# Ranking nanobody variants against a helicase-associated domain-containing protein

The target was a helicase-associated domain-containing protein from Flavobacteriaceae.

Target sequence: MIHPQIKKSFLWSHFDFTNPQHRYVLSLAMQFGWSKIHPITGKQVADLGALDKWLKGKSKIGQSPVLKPLMEMTPTETSRIIVALENMVAKKHEA

Starting nanobody, numbered sequentially along the chain: QVQLQESGGGLVQAGGSLRLSCAASGSIDGAYDVGWYRQAPGKEREFVAAIMDGGDTDYRDSVKGRFTISRDNAKNTVYLQMNSLKPEDTAVYYCVALRANFGGERLYWGQGTQVTVSS

In silico complex, binder last:
Amino acid sequence: MIHPQIKKSFLWSHFDFTNPQHRYVLSLAMQFGWSKIHPITGKQVADLGALDKWLKGKSKIGQSPVLKPLMEMTPTETSRIIVALENMVAKKHEA
Amino acid sequence: QVQLQESGGGLVQAGGSLRLSCAASGSIDGAYDVGWYRQAPGKEREFVAAIMDGGDTDYRDSVKGRFTISRDNAKNTVYLQMNSLKPEDTAVYYCVALRANFGGERLYWGQGTQVTVSS
Repeated sequence: MIHPQIKKSFLWSHFDFTNPQHRYVLSLAMQFGWSKIHPITGKQVADLGALDKWLKGKSKIGQSPVLKPLMEMTPTETSRIIVALENMVAKKHEA
Repeated sequence: QVQLQESGGGLVQAGGSLRLSCAASGSIDGAYDVGWYRQAPGKEREFVAAIMDGGDTDYRDSVKGRFTISRDNAKNTVYLQMNSLKPEDTAVYYCVALRANFGGERLYWGQGTQVTVSS
């Protein structure tokens, strides 16, 4: 799963597909509007670049309550960002 | 910069098997999704299979159950195991990789390997 030649800290939205919390984080990102067409599969997927900026505190619309790579978060830390993303999705749809 | 090297193509009888390899080298940082496309003469290039950096897989419907994509992260190599080959699988097979790193994504293509399935 881990690429020995890939720097994990470079892209903070790098994720573990077998982790159900990570799958839900990606689903929430897509629900918020951070989505794109995958250039290999043609399927709609989460925009990992947008999520990366948010995780690093570099997004114009706010920042993650936990500023670290997704792969380094504990389950509790991941739950905190899930709540934040849920609130962002809810606010977007309440306008 | 990333370089992709395909290998494992060749001539095989219908019903036979081949295993394609795609080895990645060069400046390898960030997440990598890897896939296979194929192109038969006079036809458009078409998606065959992909494996995401996180391990999720996707297949063209016509190859499901016959082809298996897998990844050996220690060797930085992706494999396409092709079983129960049919003449319609005849094509040049291209490895493609999507490198996603901080602030950007870039697509890399291999040079292709010929697969020929005789009836």

All structures and effects on binding described here were computed, not measured.

## Alanine in place of Val96

Against the starting design, which was the first baseline, the Ala96 mutant lost on predicted affinity. Val96, in the binder's CDR3 loop, had rested against target Ile40, and the mutant could not be placed reliably. Alanine was probably too short to maintain that hydrophobic contact.

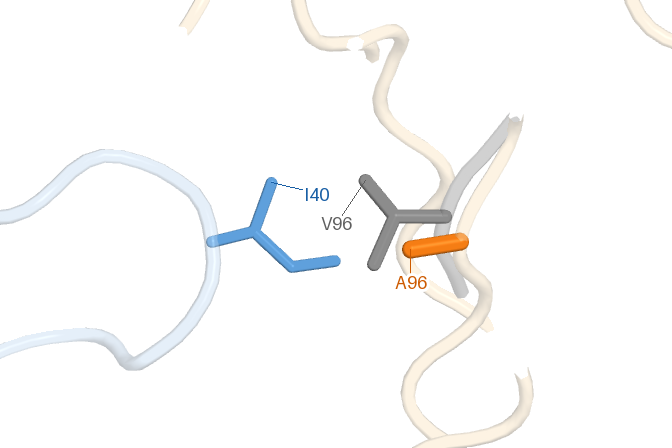
Binder Val96 (gray) and its alanine replacement (orange), with target Ile40 (blue). These views use one predicted model apiece and draw its polar contacts as dashes; the text follows the consensus of the predictions, so the two can differ.

## Tyrosine in place of Asp33

The predicted outcome of tyrosine at this CDR1 position was a loss of binding. Asp33 had lain against target His38 and hydrogen-bonded to it, whereas the mutant had no dependable binding geometry. A bulky ring may not fit where the short polar side chain sat.

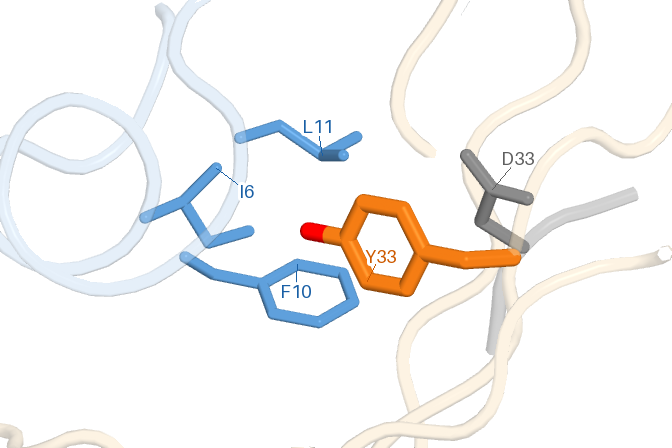
Tyrosine in place of Asp33, with the old binder overlaid on the new pose and target Ile6, Phe10 and Leu11 drawn.

## Isoleucine in place of Val34

Computed affinity with isoleucine here stood about level with the baseline. Both side chains only grazed target Ile40 from CDR1, so the extra carbon apparently had little to do. Elsewhere, binder Asn101 gained contact with target Leu11, while binder Asp53 lost its packing against target His14. Valine stayed.

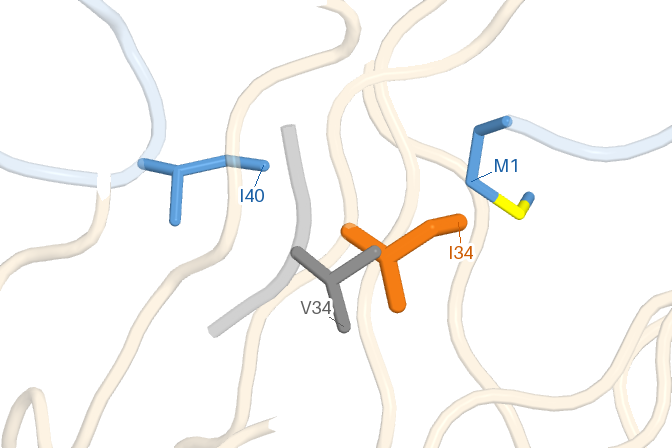
Isoleucine in place of Val34, with target Met1 and Ile40.

## Asparagine in place of Asp56

The Asn56 mutant was predicted to be a better binder and became the baseline. This CDR2 position lay against target Phe17 before and after, although binder Asp53 again lost its packing against target His14. Asparagine is about the size of aspartate but neutral, so it plausibly costs less to shield from water beside an aromatic ring.

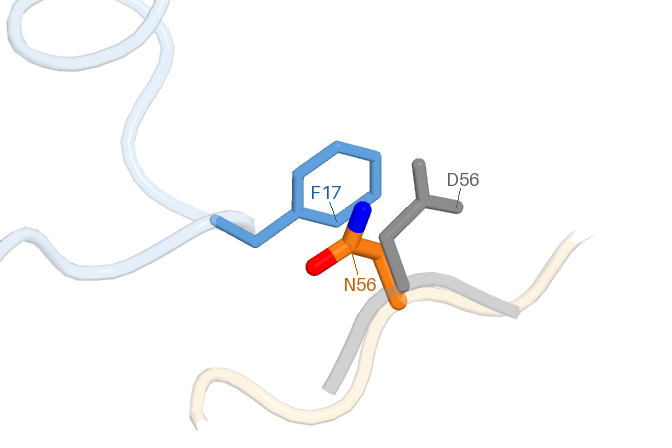
Asparagine in place of Asp56, with target Phe17.

## Arginine in place of Gly35

With arginine at position 35, the nanobody underperformed the baseline by a wide margin in the predictions. Gly35, in CDR1, had just brushed target Ile40, and the mutant yielded no trustworthy complex. Glycine has no side chain, and there was probably no room for a long, charged one.

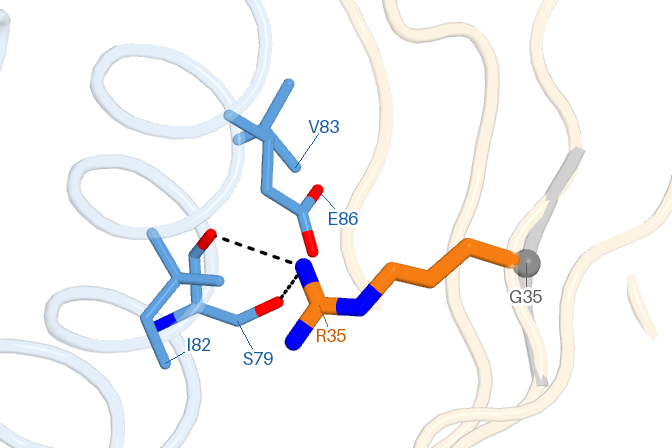
Arginine in place of Gly35, with the old binder overlaid on the new pose and target Ser79, Ile82, Val83 and Glu86 drawn.

## Leucine in place of Asn56

Leucine here yielded a binder predicted to be equivalent to the baseline, so asparagine stayed. Leu56 also leaned on target Phe17, and binder Asp53 regained its packing against target His14. That an amide and a hydrocarbon served equally suggests that shedding the charge mattered more than adding hydrophobic surface.

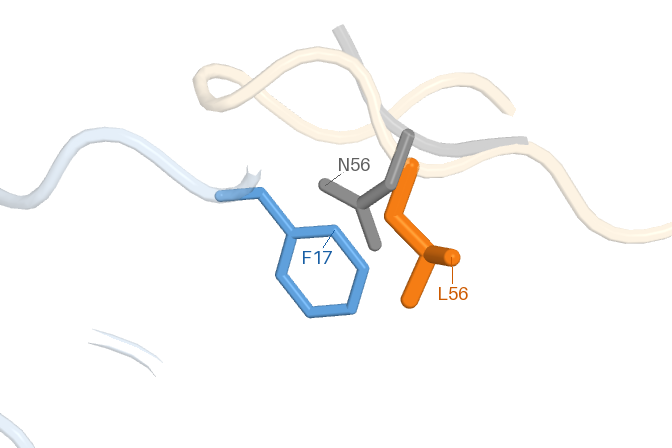
Leucine in place of Asn56, with target Phe17.

## Histidine in place of Ala31, serine in place of Asp33

This double CDR1 mutant tied with the baseline on predicted affinity and was set aside. Ala31 had lacked a steady partner, while His31 met target Leu11 and His14, hydrogen-bonding to the latter. Ser33 kept the hydrogen bond to target His38 but lost the packing. The binder also shifted, bringing its Met52 against target Thr41 and its Gly54 into a backbone hydrogen bond with target Phe17. Gains and losses may have cancelled.

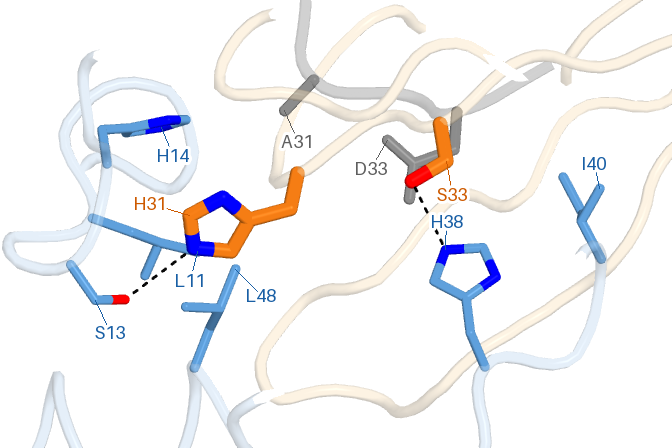
Histidine in place of Ala31 and serine in place of Asp33, with target Leu11, His14 and His38.

## Serine in place of Asp29, threonine in place of Glu105

The computed outcome of this pair was no real change in binding, and neither was kept. In CDR1, Ser29 lost a faint contact with target Gln5. In CDR3, Thr105 traded a salt bridge to target Lys36 for packing against target Pro39, suggesting that the bridge was replaceable in this setting.

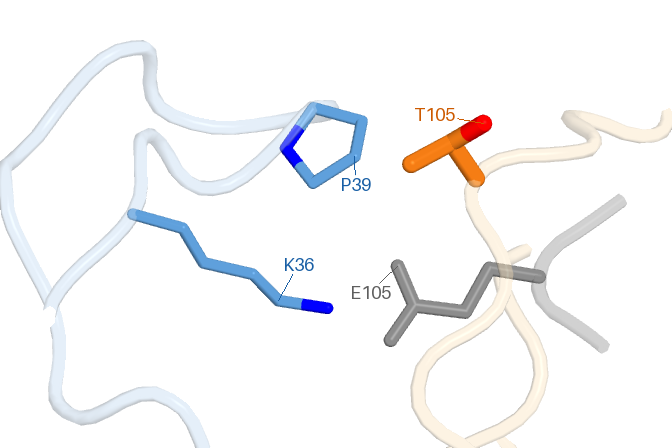
Threonine in place of Glu105, with target Lys36 and Pro39.

## Glutamine in place of Asp33, isoleucine in place of Leu98

Predicted affinity after these changes stood far below the baseline. Asp33 had hydrogen-bonded to target His38, and Leu98 in CDR3 had covered target Pro39 and Ile40. The mutant's placement was uncertain. Glutamine's extra length or isoleucine's branching near the backbone could have spoiled the fit, but their effects could not be separated.

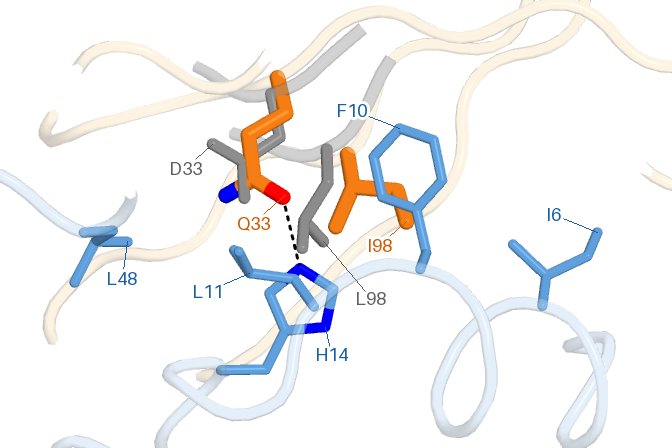
Glutamine in place of Asp33 and isoleucine in place of Leu98, with the old binder overlaid on the new pose and target Phe10, Leu11 and His14 drawn.

## Glutamine in place of Ala100, serine in place of Phe102

This CDR3 mutant was modelled as a better binder, and both changes entered the baseline. Phe102 had lain against target Phe10 and Leu11, whereas Ser102 met target Ser9 and formed a backbone-to-backbone hydrogen bond with it. Ala100 had made no steady contact, and Gln100 only skimmed target Leu11, Lys36 and Leu48. Binder Gly54 also gained a backbone bond to target Phe17. Better backbone pairing may explain the gain, though neither change can be credited alone.

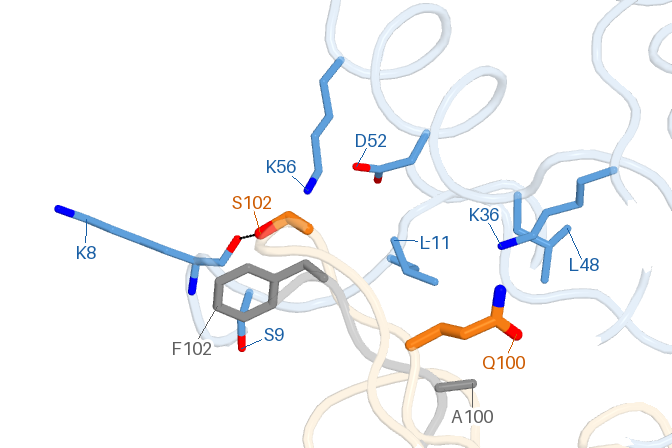
Glutamine in place of Ala100 and serine in place of Phe102, with target Ser9, Leu11, Lys36 and Leu48.

## Asparagine in place of Asp29

The Asn29 mutant matched the baseline in predicted binding and was not kept. Asp29 had by now formed a hydrogen bond to target Ser9, while asparagine only grazed target Ile6 and Ser9. That bond apparently contributed little.

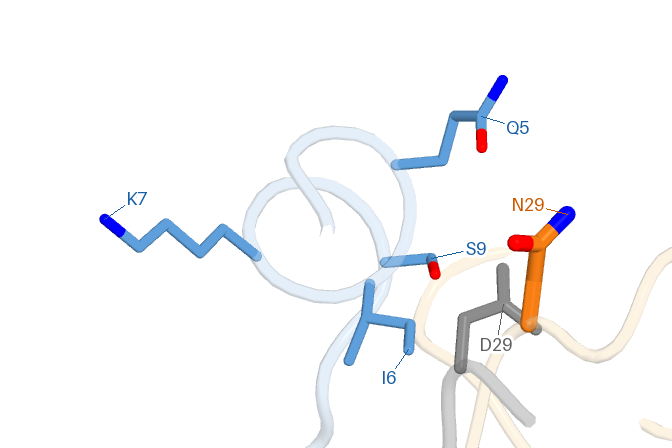
Asparagine in place of Asp29, with target Gln5, Ile6, Lys7 and Ser9.

## Valine in place of Leu107

Valine at this CDR3 position yielded a binder computed to be equivalent to the baseline. Leu107 had reached target Pro39 and Ile40, and the shorter valine reached only Pro39. Other binder residues around target Ile40 may have made the lost contact dispensable. Leucine stayed.

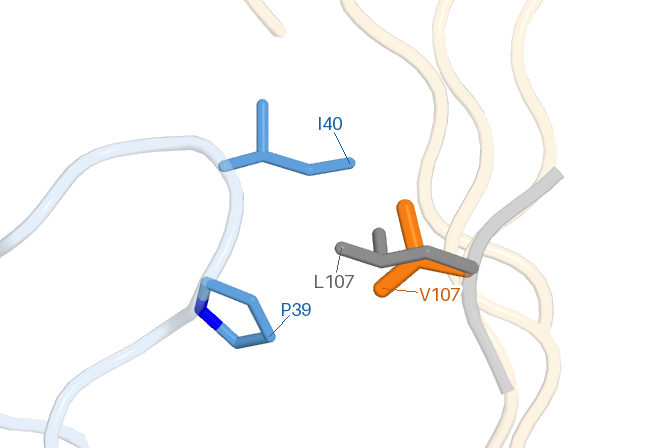
Valine in place of Leu107, with target Pro39 and Ile40.

## Tyrosine in place of Glu105

Against the baseline, the Tyr105 mutant lost on predicted affinity. The salt bridge to target Lys36 gave way to simple packing against that lysine. Because the earlier mutant containing Thr105 had lost the bridge without penalty, tyrosine's bulk may have mattered as well as the missing charge.

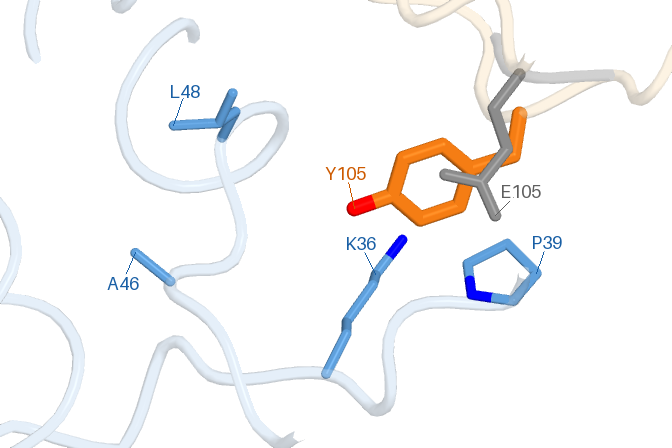
Tyrosine in place of Glu105, with target Lys36, Pro39, Ala46 and Leu48.

## Threonine in place of Ser102, tyrosine in place of Glu105

The predicted outcome of this pair was a loss of binding. Thr102 preserved the packing and backbone bond with target Ser9, while Tyr105 lay against target Pro39 with no bridge to target Lys36. Tyrosine was the likelier cause, having lost on its own.

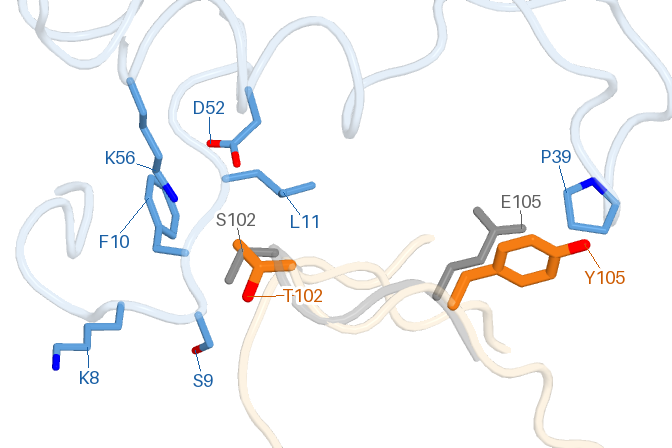
Threonine in place of Ser102 and tyrosine in place of Glu105, with target Ser9 and Pro39.

## Serine in place of Asp29

Expected affinity with serine alone stood level with the baseline, so aspartate stayed. Ser29 exchanged the hydrogen bond to target Ser9 for contact with target Lys7. This position seemed indifferent among the small polar residues tried.

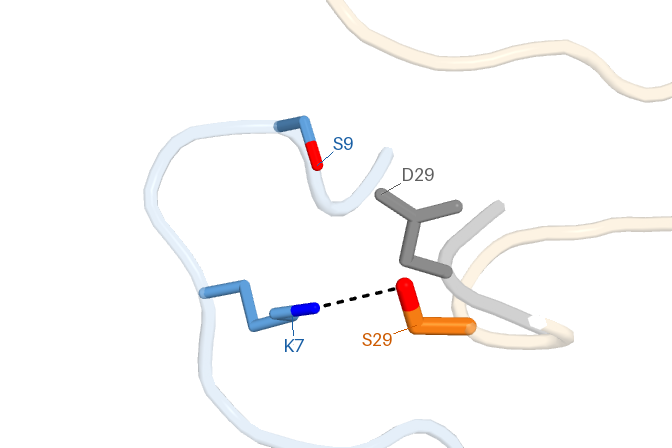
Serine in place of Asp29, with target Lys7 and Ser9.

## Glycine in place of Asp53

The Gly53 mutant was predicted to be a better binder and became the baseline. Asp53, in CDR2, had only brushed target His14, and glycine made similarly faint contact with target His14 and Phe15. These contacts do not explain the gain, although removing a charge with no strong partner might have helped.

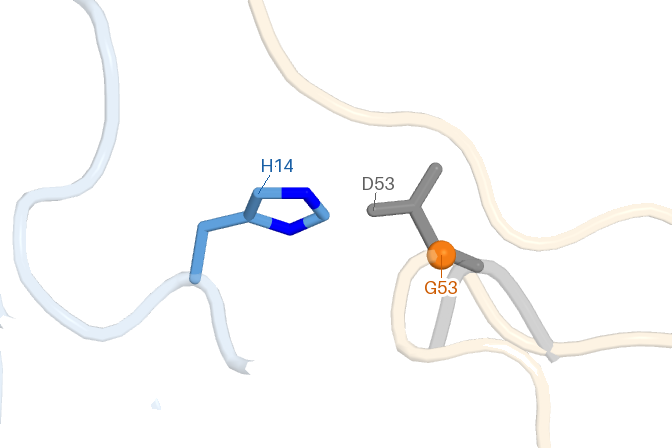
Glycine in place of Asp53, with target His14.

## Tyrosine in place of Asp33, alongside Gly53

On this baseline, the Tyr33 mutant underperformed by a wide margin in predicted binding. Asp33 had still been hydrogen-bonded to target His38, and again no reliable complex emerged with tyrosine. Improvements elsewhere evidently had not made the ring tolerable.

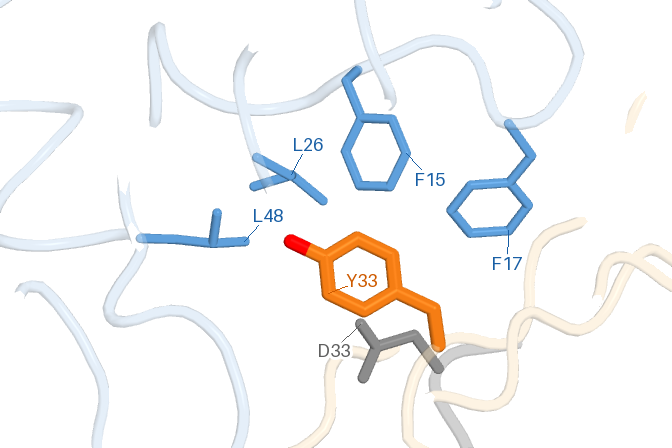
Tyrosine in place of Asp33, with the old binder overlaid on the new pose and target Phe15, Phe17, Leu26 and Leu48 drawn.

## Tyrosine in place of Gly53, glycine in place of Asn56

Together these changes yielded a binder predicted to equal the baseline, and neither was kept. Tyr53 settled against target Met1 and His14, Gly56 retained only slight contact with target Phe17, and binder Leu107 lost its packing against target Ile40. The new contacts may have offset those losses.

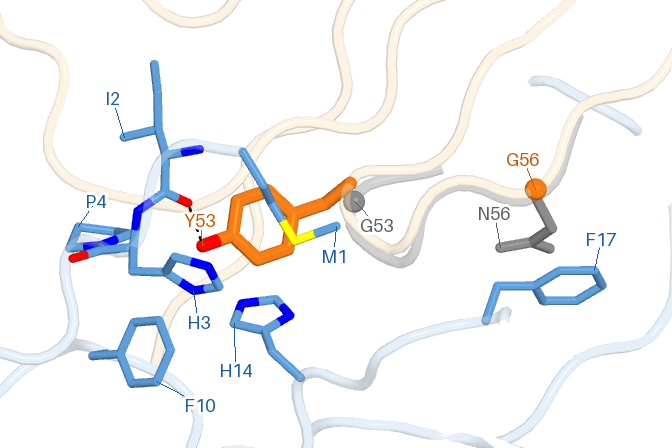
Tyrosine in place of Gly53 and glycine in place of Asn56, with target Met1, His14 and Phe17.

## Phenylalanine in place of Tyr32

The Phe32 mutant tied with the baseline on computed affinity. Neither ring at this CDR1 position touched the target consistently, so the hydroxyl probably had no role at the interface. Tyrosine stayed.

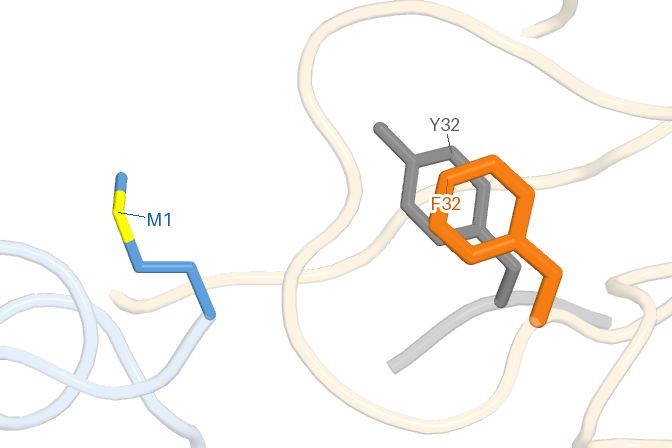
Phenylalanine in place of Tyr32, with target Met1.

## The best design and what the predictions favor

The best design carried glycine in place of Asp53, asparagine in place of Asp56, glutamine in place of Ala100 and serine in place of Phe102. It ranked far above the start in predicted binding, with a confidently modelled interface.

Its sequence: QVQLQESGGGLVQAGGSLRLSCAASGSIDGAYDVGWYRQAPGKEREFVAAIMGGGNTDYRDSVKGRFTISRDNAKNTVYLQMNSLKPEDTAVYYCVALRQNSGGERLYWGQGTQVTVSS

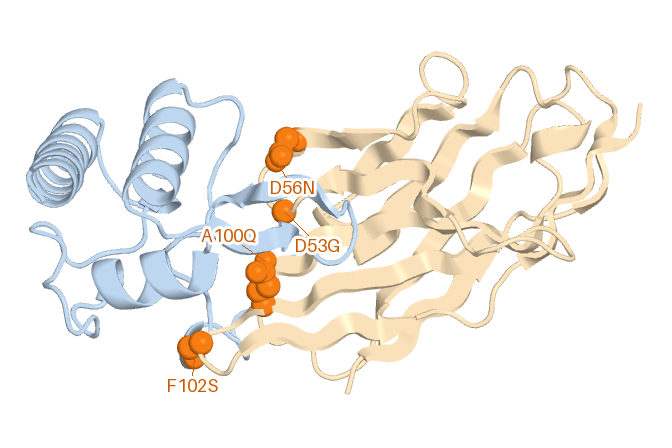
The final complex, with the target pale blue, the binder pale orange and side chains that differ from the start as orange spheres.

The predictions favor a binder that surrounds target His38 to Thr41 with hydrophobic side chains. Binder Val96, Leu98 and Leu107 joined framework Tyr37 and Phe47 around target Ile40, with Tyr37 also hydrogen-bonding to its backbone. Target His38 was held by binder Met52, Leu98 and Asp33, and position 33 appears to need a short hydrogen-bonding side chain.

Around this core, the predictions favor a neutral residue at binder position 56 against target Phe17, glycine over aspartate at 53, and Gln100 together with Ser102, with backbone bonds to target Ser9 and Phe17. Binder Asp58 and Glu105 supplied salt bridges to target Lys43 and Lys36, though the first was never varied and the second seemed replaceable. Binder positions 29, 32, 34 and 107 tolerated conservative changes. The predictions argue against tyrosine at 33 or 105, arginine at 35, alanine at 96, and Gln33 combined with Ile98.